Substitutions in a minibinder against a CBS domain-containing protein from Bacillaceae

Target sequence: MLQQVNQFRDEIMSKEIGTLIIPKKNVIVIRSKWNLEQALNKLIESGWSSVPVLNDQNEVEGTISKTLILEHARLERVPFYHDFQRKLVHDSMQSHVPTLSEDTLLRYGIELLVDWPYLPIVNKQKKFSGILTRRSVLDYLLKVFYEEVNE

Starting binder: NKVFKFFAKIIKKILEKQGENGFEDDDEVDEDLMKELKELIQEGKEEMKDDPELLEKYKELLEFLMEIVKKLMKSFKEKLQ

All structures and binding outcomes here are computed predictions, with no experiment behind them.

Design 1. The substitutions are F64->A + K71->R, both in the binder's third helix. F64 rests against target R9, I12 and M13, while K71 touches target V114 and forms a salt bridge with E111. The pair is predicted to impair binding severely, and no reliable bound structure emerges. Arginine keeps the charge, so losing the large ring is the likelier cause.

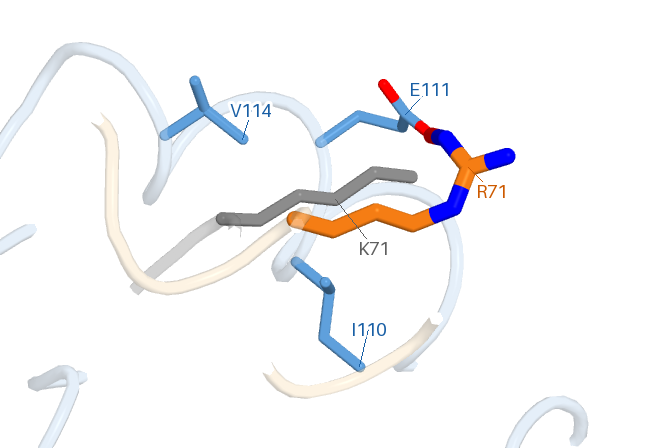
K71->R beside target I110, E111 and V114, with the old side chain gray, the new one orange and target residues blue. Only one of the repeated predictions is pictured each time, with dashes for its possible hydrogen bonds; only those that persist from model to model count as bonds in the text.

Design 2. In L15->F + E24->Q, the first-helix leucine contacts target R135, L138, D139 and L142, with a backbone hydrogen bond to R135. Loop residue E24 grazes target S49. Predicted binding worsens. F15 keeps the same neighbors but loses the hydrogen bond, and Q24 remains peripheral. The rigid ring may fit less well than leucine.

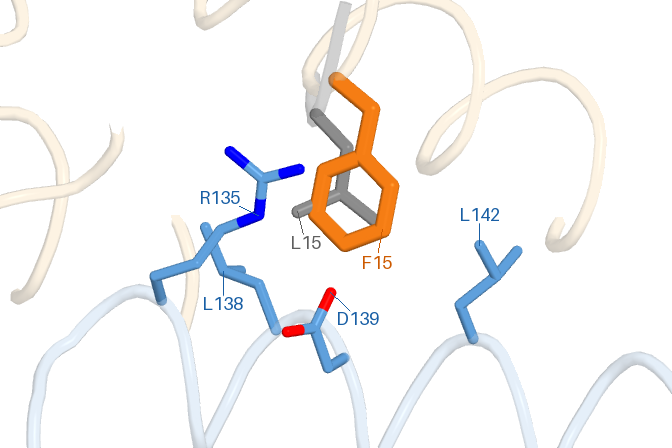
L15->F among target R135, L138, D139 and L142.

Design 3. L72->D + S75->V replaces a third-helix leucine nestled among target L113, R134, V137 and L138, and a fourth-helix serine hydrogen-bonded to the backbone of target V114. The target is expected to find this a much looser partner. The model cannot place it with confidence. Burying a carboxylate among nonpolar side chains is probably costly, and valine lacks serine's hydroxyl.

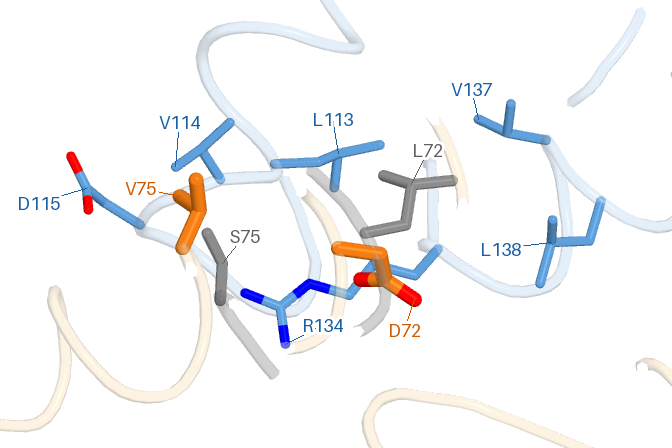
L72->D + S75->V overlaid on the earlier pose, with target L113, V114, R134, V137 and L138.

Design 4. I11->Q + K79->R alters the first helix, where I11 meets target L141, L142 and F145, and the fourth, where K79 touches target P117. Against the best design so far, still the starting binder, it is predicted to underperform badly. No dependable pose is found. A polar amide in that hydrophobic patch seems more damaging than exchanging one positive residue for another.

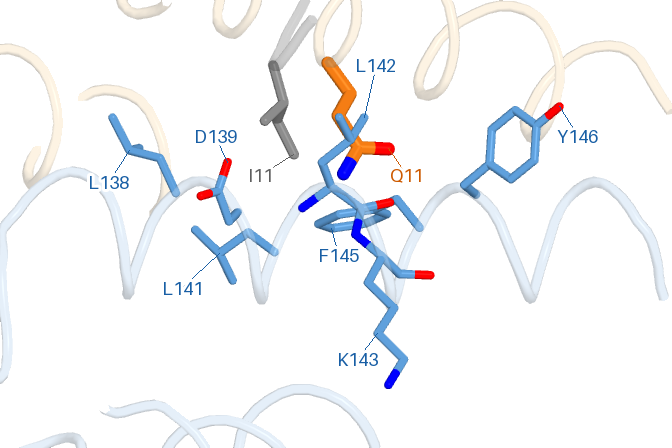
I11->Q overlaid on the earlier pose, near target L138, L141, L142 and F145.

Design 5. The change is F4->R + L15->M. F4, early in the first helix, lies against target F8, F145 and E148, and L15 sits by target R135 and L138. The modelled hold is about the same, and neither substitution is kept. R4 turns toward target Y146 and V149 and hydrogen-bonds to N150, perhaps offsetting the lost aromatic packing. Flexible M15 preserves the backbone bond to R135.

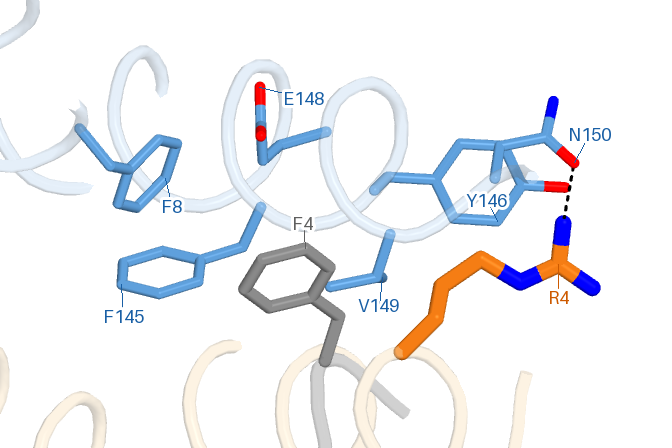
F4->R with target F8, F145, Y146, E148, V149 and N150.

Design 6. N1->D + K57->R + L61->M + L72->Q involves N1, which skims target V149, and three third-helix residues: K57 on target V5, L61 on V5 and F8, and L72 in its largely nonpolar pocket. The set is expected to impair binding greatly, leaving no trustworthy pose. As in design 3, position 72 turns polar, which suggests that even an uncharged amide suits this pocket poorly.

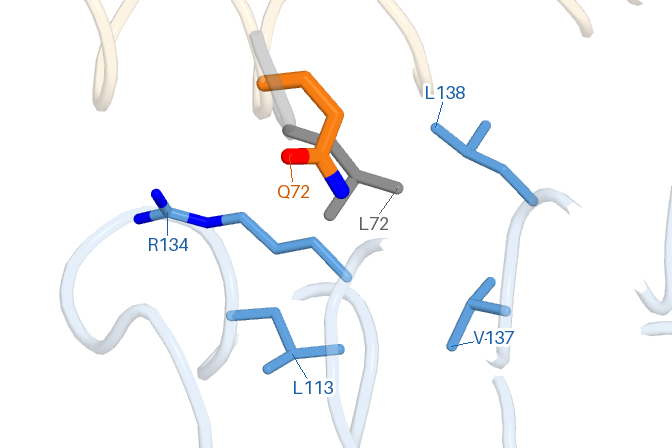
L72->Q among target L113, R134, V137 and L138.

Design 7. In K5->L + L15->R + K71->L + K79->V, K5 only brushes target V149, L15 adjoins target R135, K71 pairs with target E111 and K79 touches target P117. Computed binding worsens sharply. R15 gains a salt bridge with target D139 but brings its charge close to R135. L71 loses E111, and V79 has no lasting contact. Repulsion and the broken ion pair could both contribute.

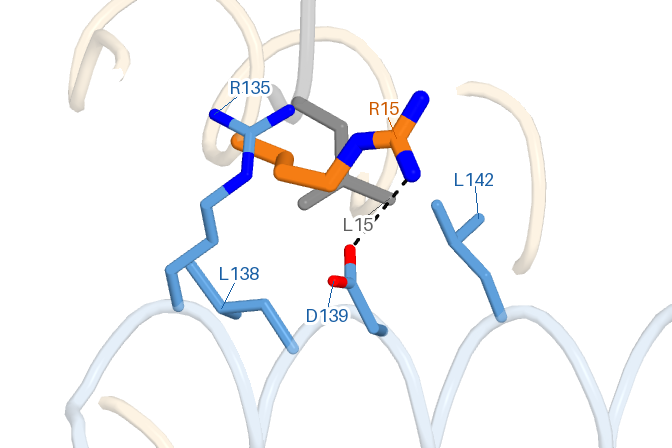
R15 replacing L15, beside target R135, L138, D139 and L142.

Design 8. K57->H + K71->L replaces the lysine on target V5 and the lysine on target E111 and V114. The target is predicted to find this a far looser partner. H57 moves to target M1, L71 retains only V114, and binder I68 loses target I110. Both designs containing L71 fare poorly, pointing to the E111 salt bridge, although neither isolates it.

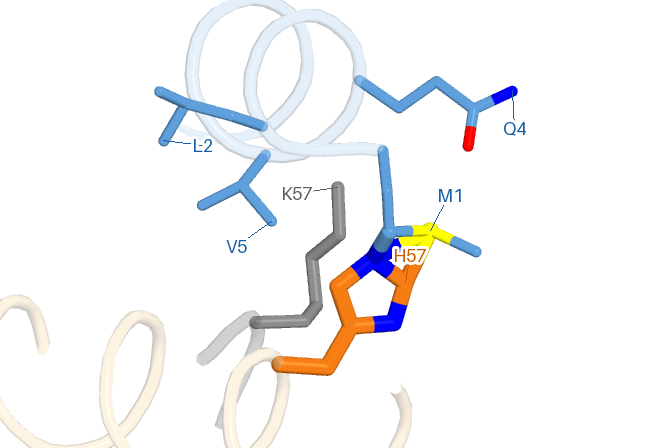
K57->H near target M1, L2, Q4 and V5.

Design 9. The set is I11->A + E60->L + I68->V + K79->G. I11 covers target L141, L142 and F145, and K79 touches P117. In the third helix, E60 grazes target L2 and V5, and I68 contacts I110 and L141. The variant is predicted to underperform the best design so far. The pose shifts: A11 keeps only target L142, V68 only L141, and G79 loses its contact. L60 settles on target L2 and V5, apparently too little to compensate for the smaller central side chains.

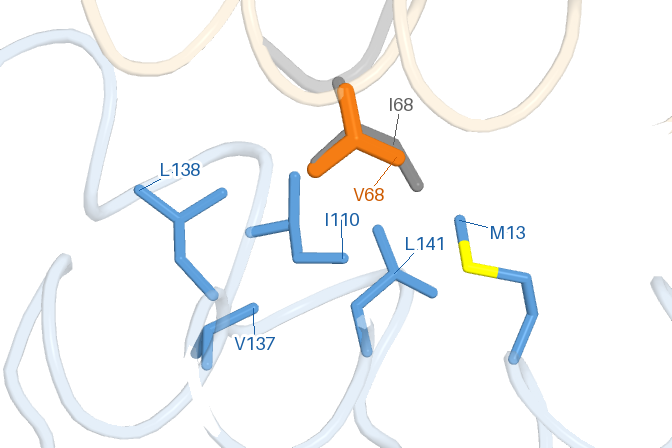
I68->V with target M13, I110, V137, L138 and L141.

Design 10. The change is Q18->M + V29->A. Q18, in the first helix, hardly reaches target R135 and L138, and loop residue V29 has no regular target contact. The modelled hold is tighter, and both substitutions are carried forward. M18 lies against target R134, R135 and L138, plausibly covering the leucine and the arginines' carbon chains better than an amide. Binder D25 also gains a salt bridge with target R134. A29 stays off the interface, though an indirect effect is possible.

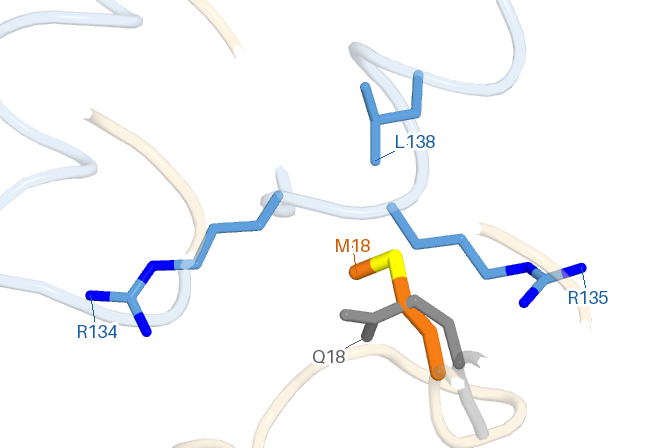
Q18->M against target R134, R135 and L138.

Design 11. D25->Q + L65->F replaces the loop aspartate now paired with target R134 and a third-helix leucine that just reaches target L141. The pair is predicted to impair binding. Q25 makes no steady contact, while F65 packs against L141. The lost charge pair may outweigh that packing, or the ring may be too bulky.

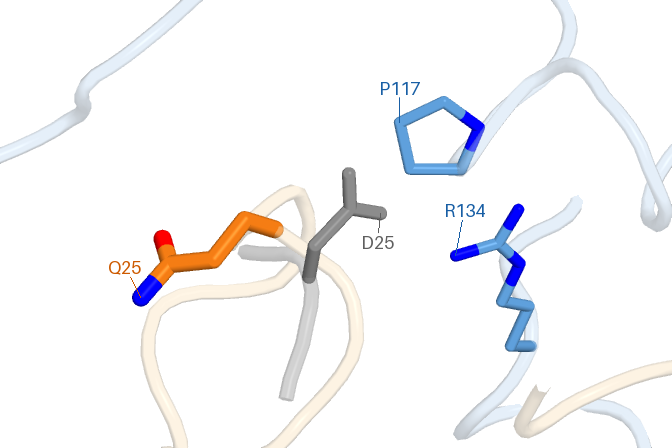
D25->Q near target P117 and R134.

Design 12. In L54->Y + I68->E, third-helix L54 is at the fringe by target M1, and I68 sits on target I110 and L141. Predicted binding worsens greatly, with no convincing complex. A charge between two hydrophobic target residues is the likelier problem, consistent with design 9's hint that this position needs nonpolar bulk.

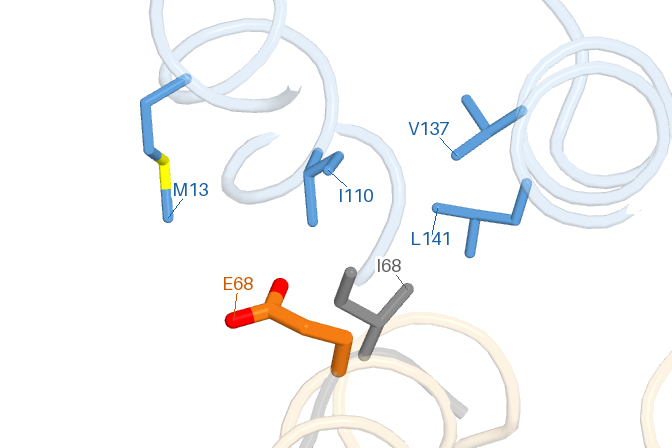
I68->E among target M13, I110, V137 and L141.

Design 13. F4->Y + I14->D + E24->A + E53->F alters F4, on target F8, F145 and E148, and three residues with glancing contacts: I14 at target L138, E24 at S49 and E53 at M1. The target is expected to find this a much looser partner. Its placement is too uncertain to read. Aspartate, a poor helix former, may unsettle the first helix beside target L138, but the cause is unresolved.

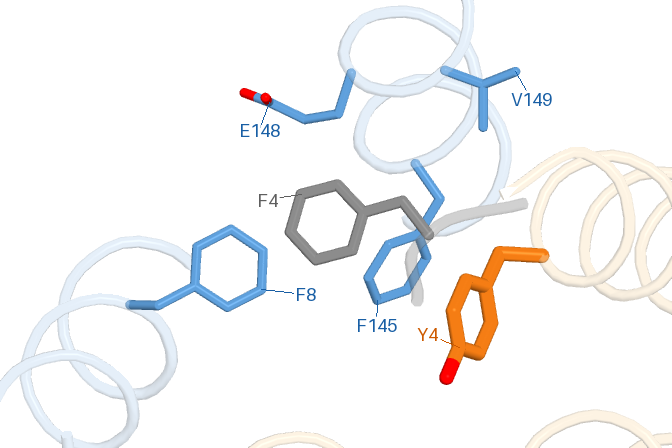
F4->Y overlaid on the earlier pose, with target F8, F145, E148 and V149.

Design 14. F4->V + K57->N shortens the residue on target F8, F145 and E148 and the lysine now touching target M1. It is predicted to underperform the best design so far. V4 picks up target V149 but loses F8, while N57 keeps M1. Valine may be too short to replace the ring's packing, and it cannot hydrogen-bond as R4 did.

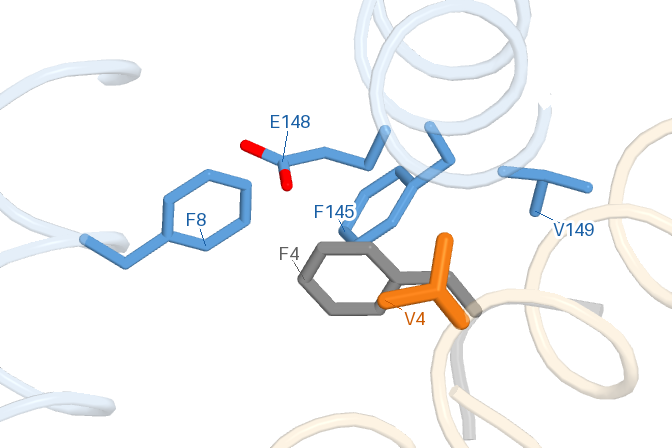
F4->V with target F8, F145, E148 and V149.

Design 15. The change is F7->M + G19->E, both in the first helix. F7 leans on target F145, and G19 hydrogen-bonds to target R135 through its backbone. The computed hold is tighter, and this becomes the best design so far. M7 keeps F145, while E19 only grazes R135, so the contacts do not explain the gain. Glutamate might stabilize the helix or attract the arginine.

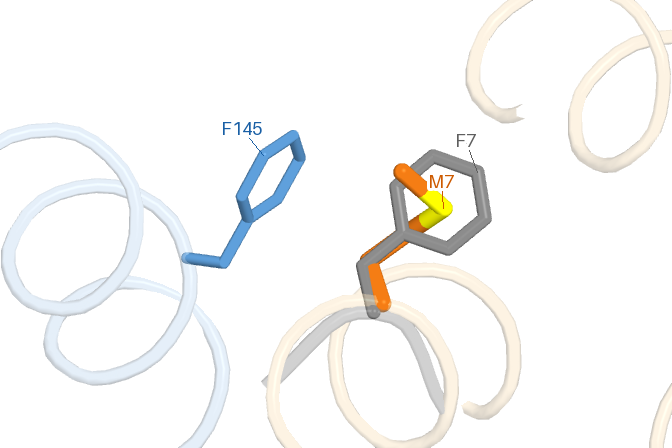
F7->M beside target F145.

Design 16. In K5->I + A8->I + F23->G + L61->I, first-helix K5 brushes target V149, and A8 brushes L142 and F145. Loop residue F23 contacts target W48, Y118, I131 and T133, and L61 contacts V5 and F8. The set is predicted to improve binding, and all four substitutions are kept. I5 packs against target V149, I8 against L142, F145 and Y146, and I61 adds F145. Binder K12 gains a hydrogen bond to target Y146. G23 gives up the loop's contacts there, and L15 loses some of its own, including the backbone bond. Fuller hydrophobic coverage of the target's last helix seems to outweigh these losses.

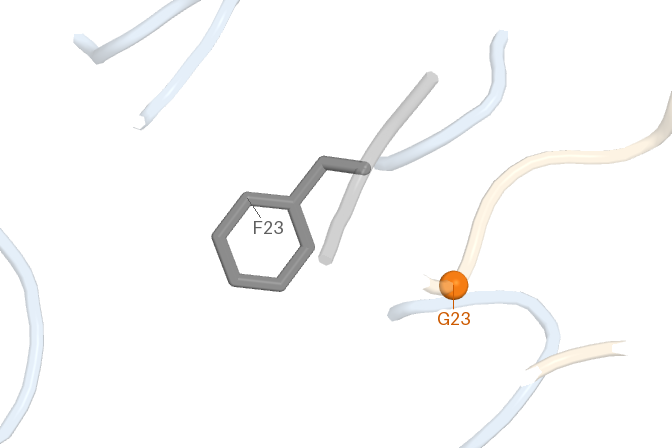
F23->G with the old binder overlaid on the new pose, and no target residue near enough to draw.

Design 17. K57->L + E60->L replaces third-helix residues that touch target M1 and target L2 and V5, respectively. Predicted binding holds about level, and the pair is not adopted. The leucines meet the same partners, suggesting that the original side chains' carbon portions already supply the packing this edge needs.

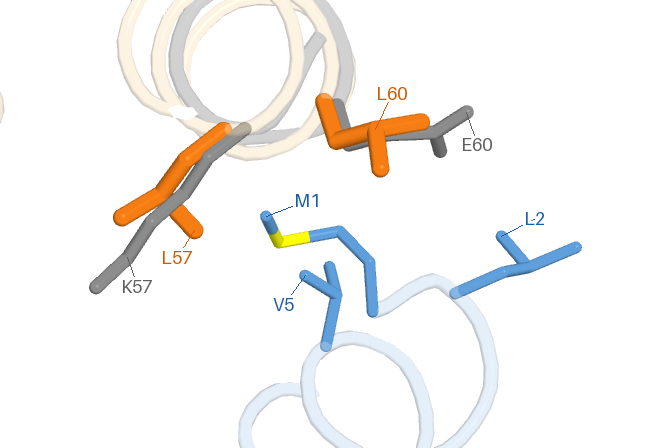
K57->L + E60->L beside target M1, L2 and V5.

Design 18. In D25->E + K57->L, D25 no longer has a steady target contact, and K57 touches target M1. The target is expected to find this an essentially unchanged partner, so neither substitution is kept. E25 also stays clear and L57 retains M1, which fits the lack of effect.

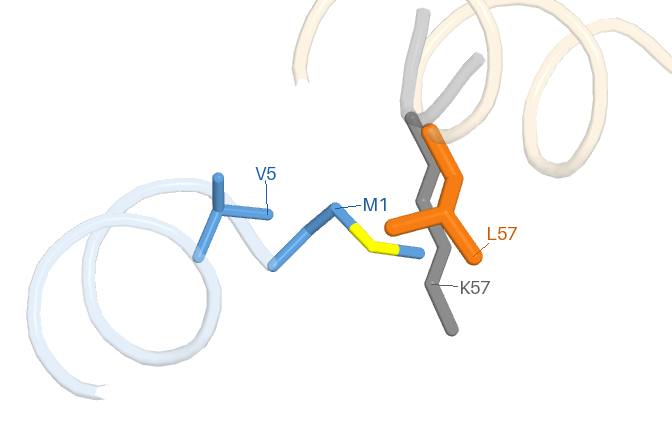
K57->L near target M1 and V5.

The best design overall is design 16, predicted to bind far better than the starting binder, with a confidently modelled interface. It carries K5->I + F7->M + A8->I + Q18->M + G19->E + F23->G + V29->A + L61->I.

Final binder: NKVFIFMIKIIKKILEKMEENGGEDDDEADEDLMKELKELIQEGKEEMKDDPELLEKYKEILEFLMEIVKKLMKSFKEKLQ

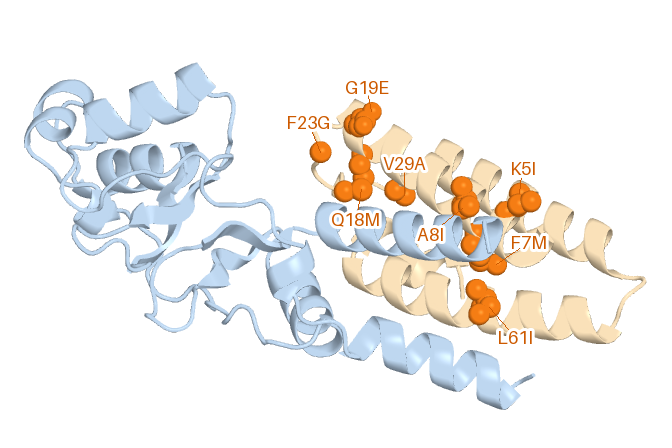
The final complex, with the target pale blue, the binder pale orange and side chains that differ from the start as orange spheres.

The predictions favor two binder helices presenting hydrophobic faces, though every substitution was tested alongside others. The first helix covers target L138, L141, L142, F145, Y146 and V149, with isoleucines at binder positions 5, 8 and 11 and leucine or methionine at 15 and 18. The third supplies I61 at target F8 and F145, F64 at I12 and M13, I68 at I110 and L141, and L72 at L113 and V137. Around these, the final model pairs binder K71 with target E111, binder E19 with target R135 and binder E67 with target R9.

The predictions argue against polar residues at binder positions 11, 68 and 72, smaller side chains at 11, 64 and 68, valine at 4, phenylalanine or arginine at 15, and leucine in place of K71. Extra hydrophobicity at 57 and 60 brings no predicted gain, and the contacts of F23 appear dispensable when the helices pack more fully.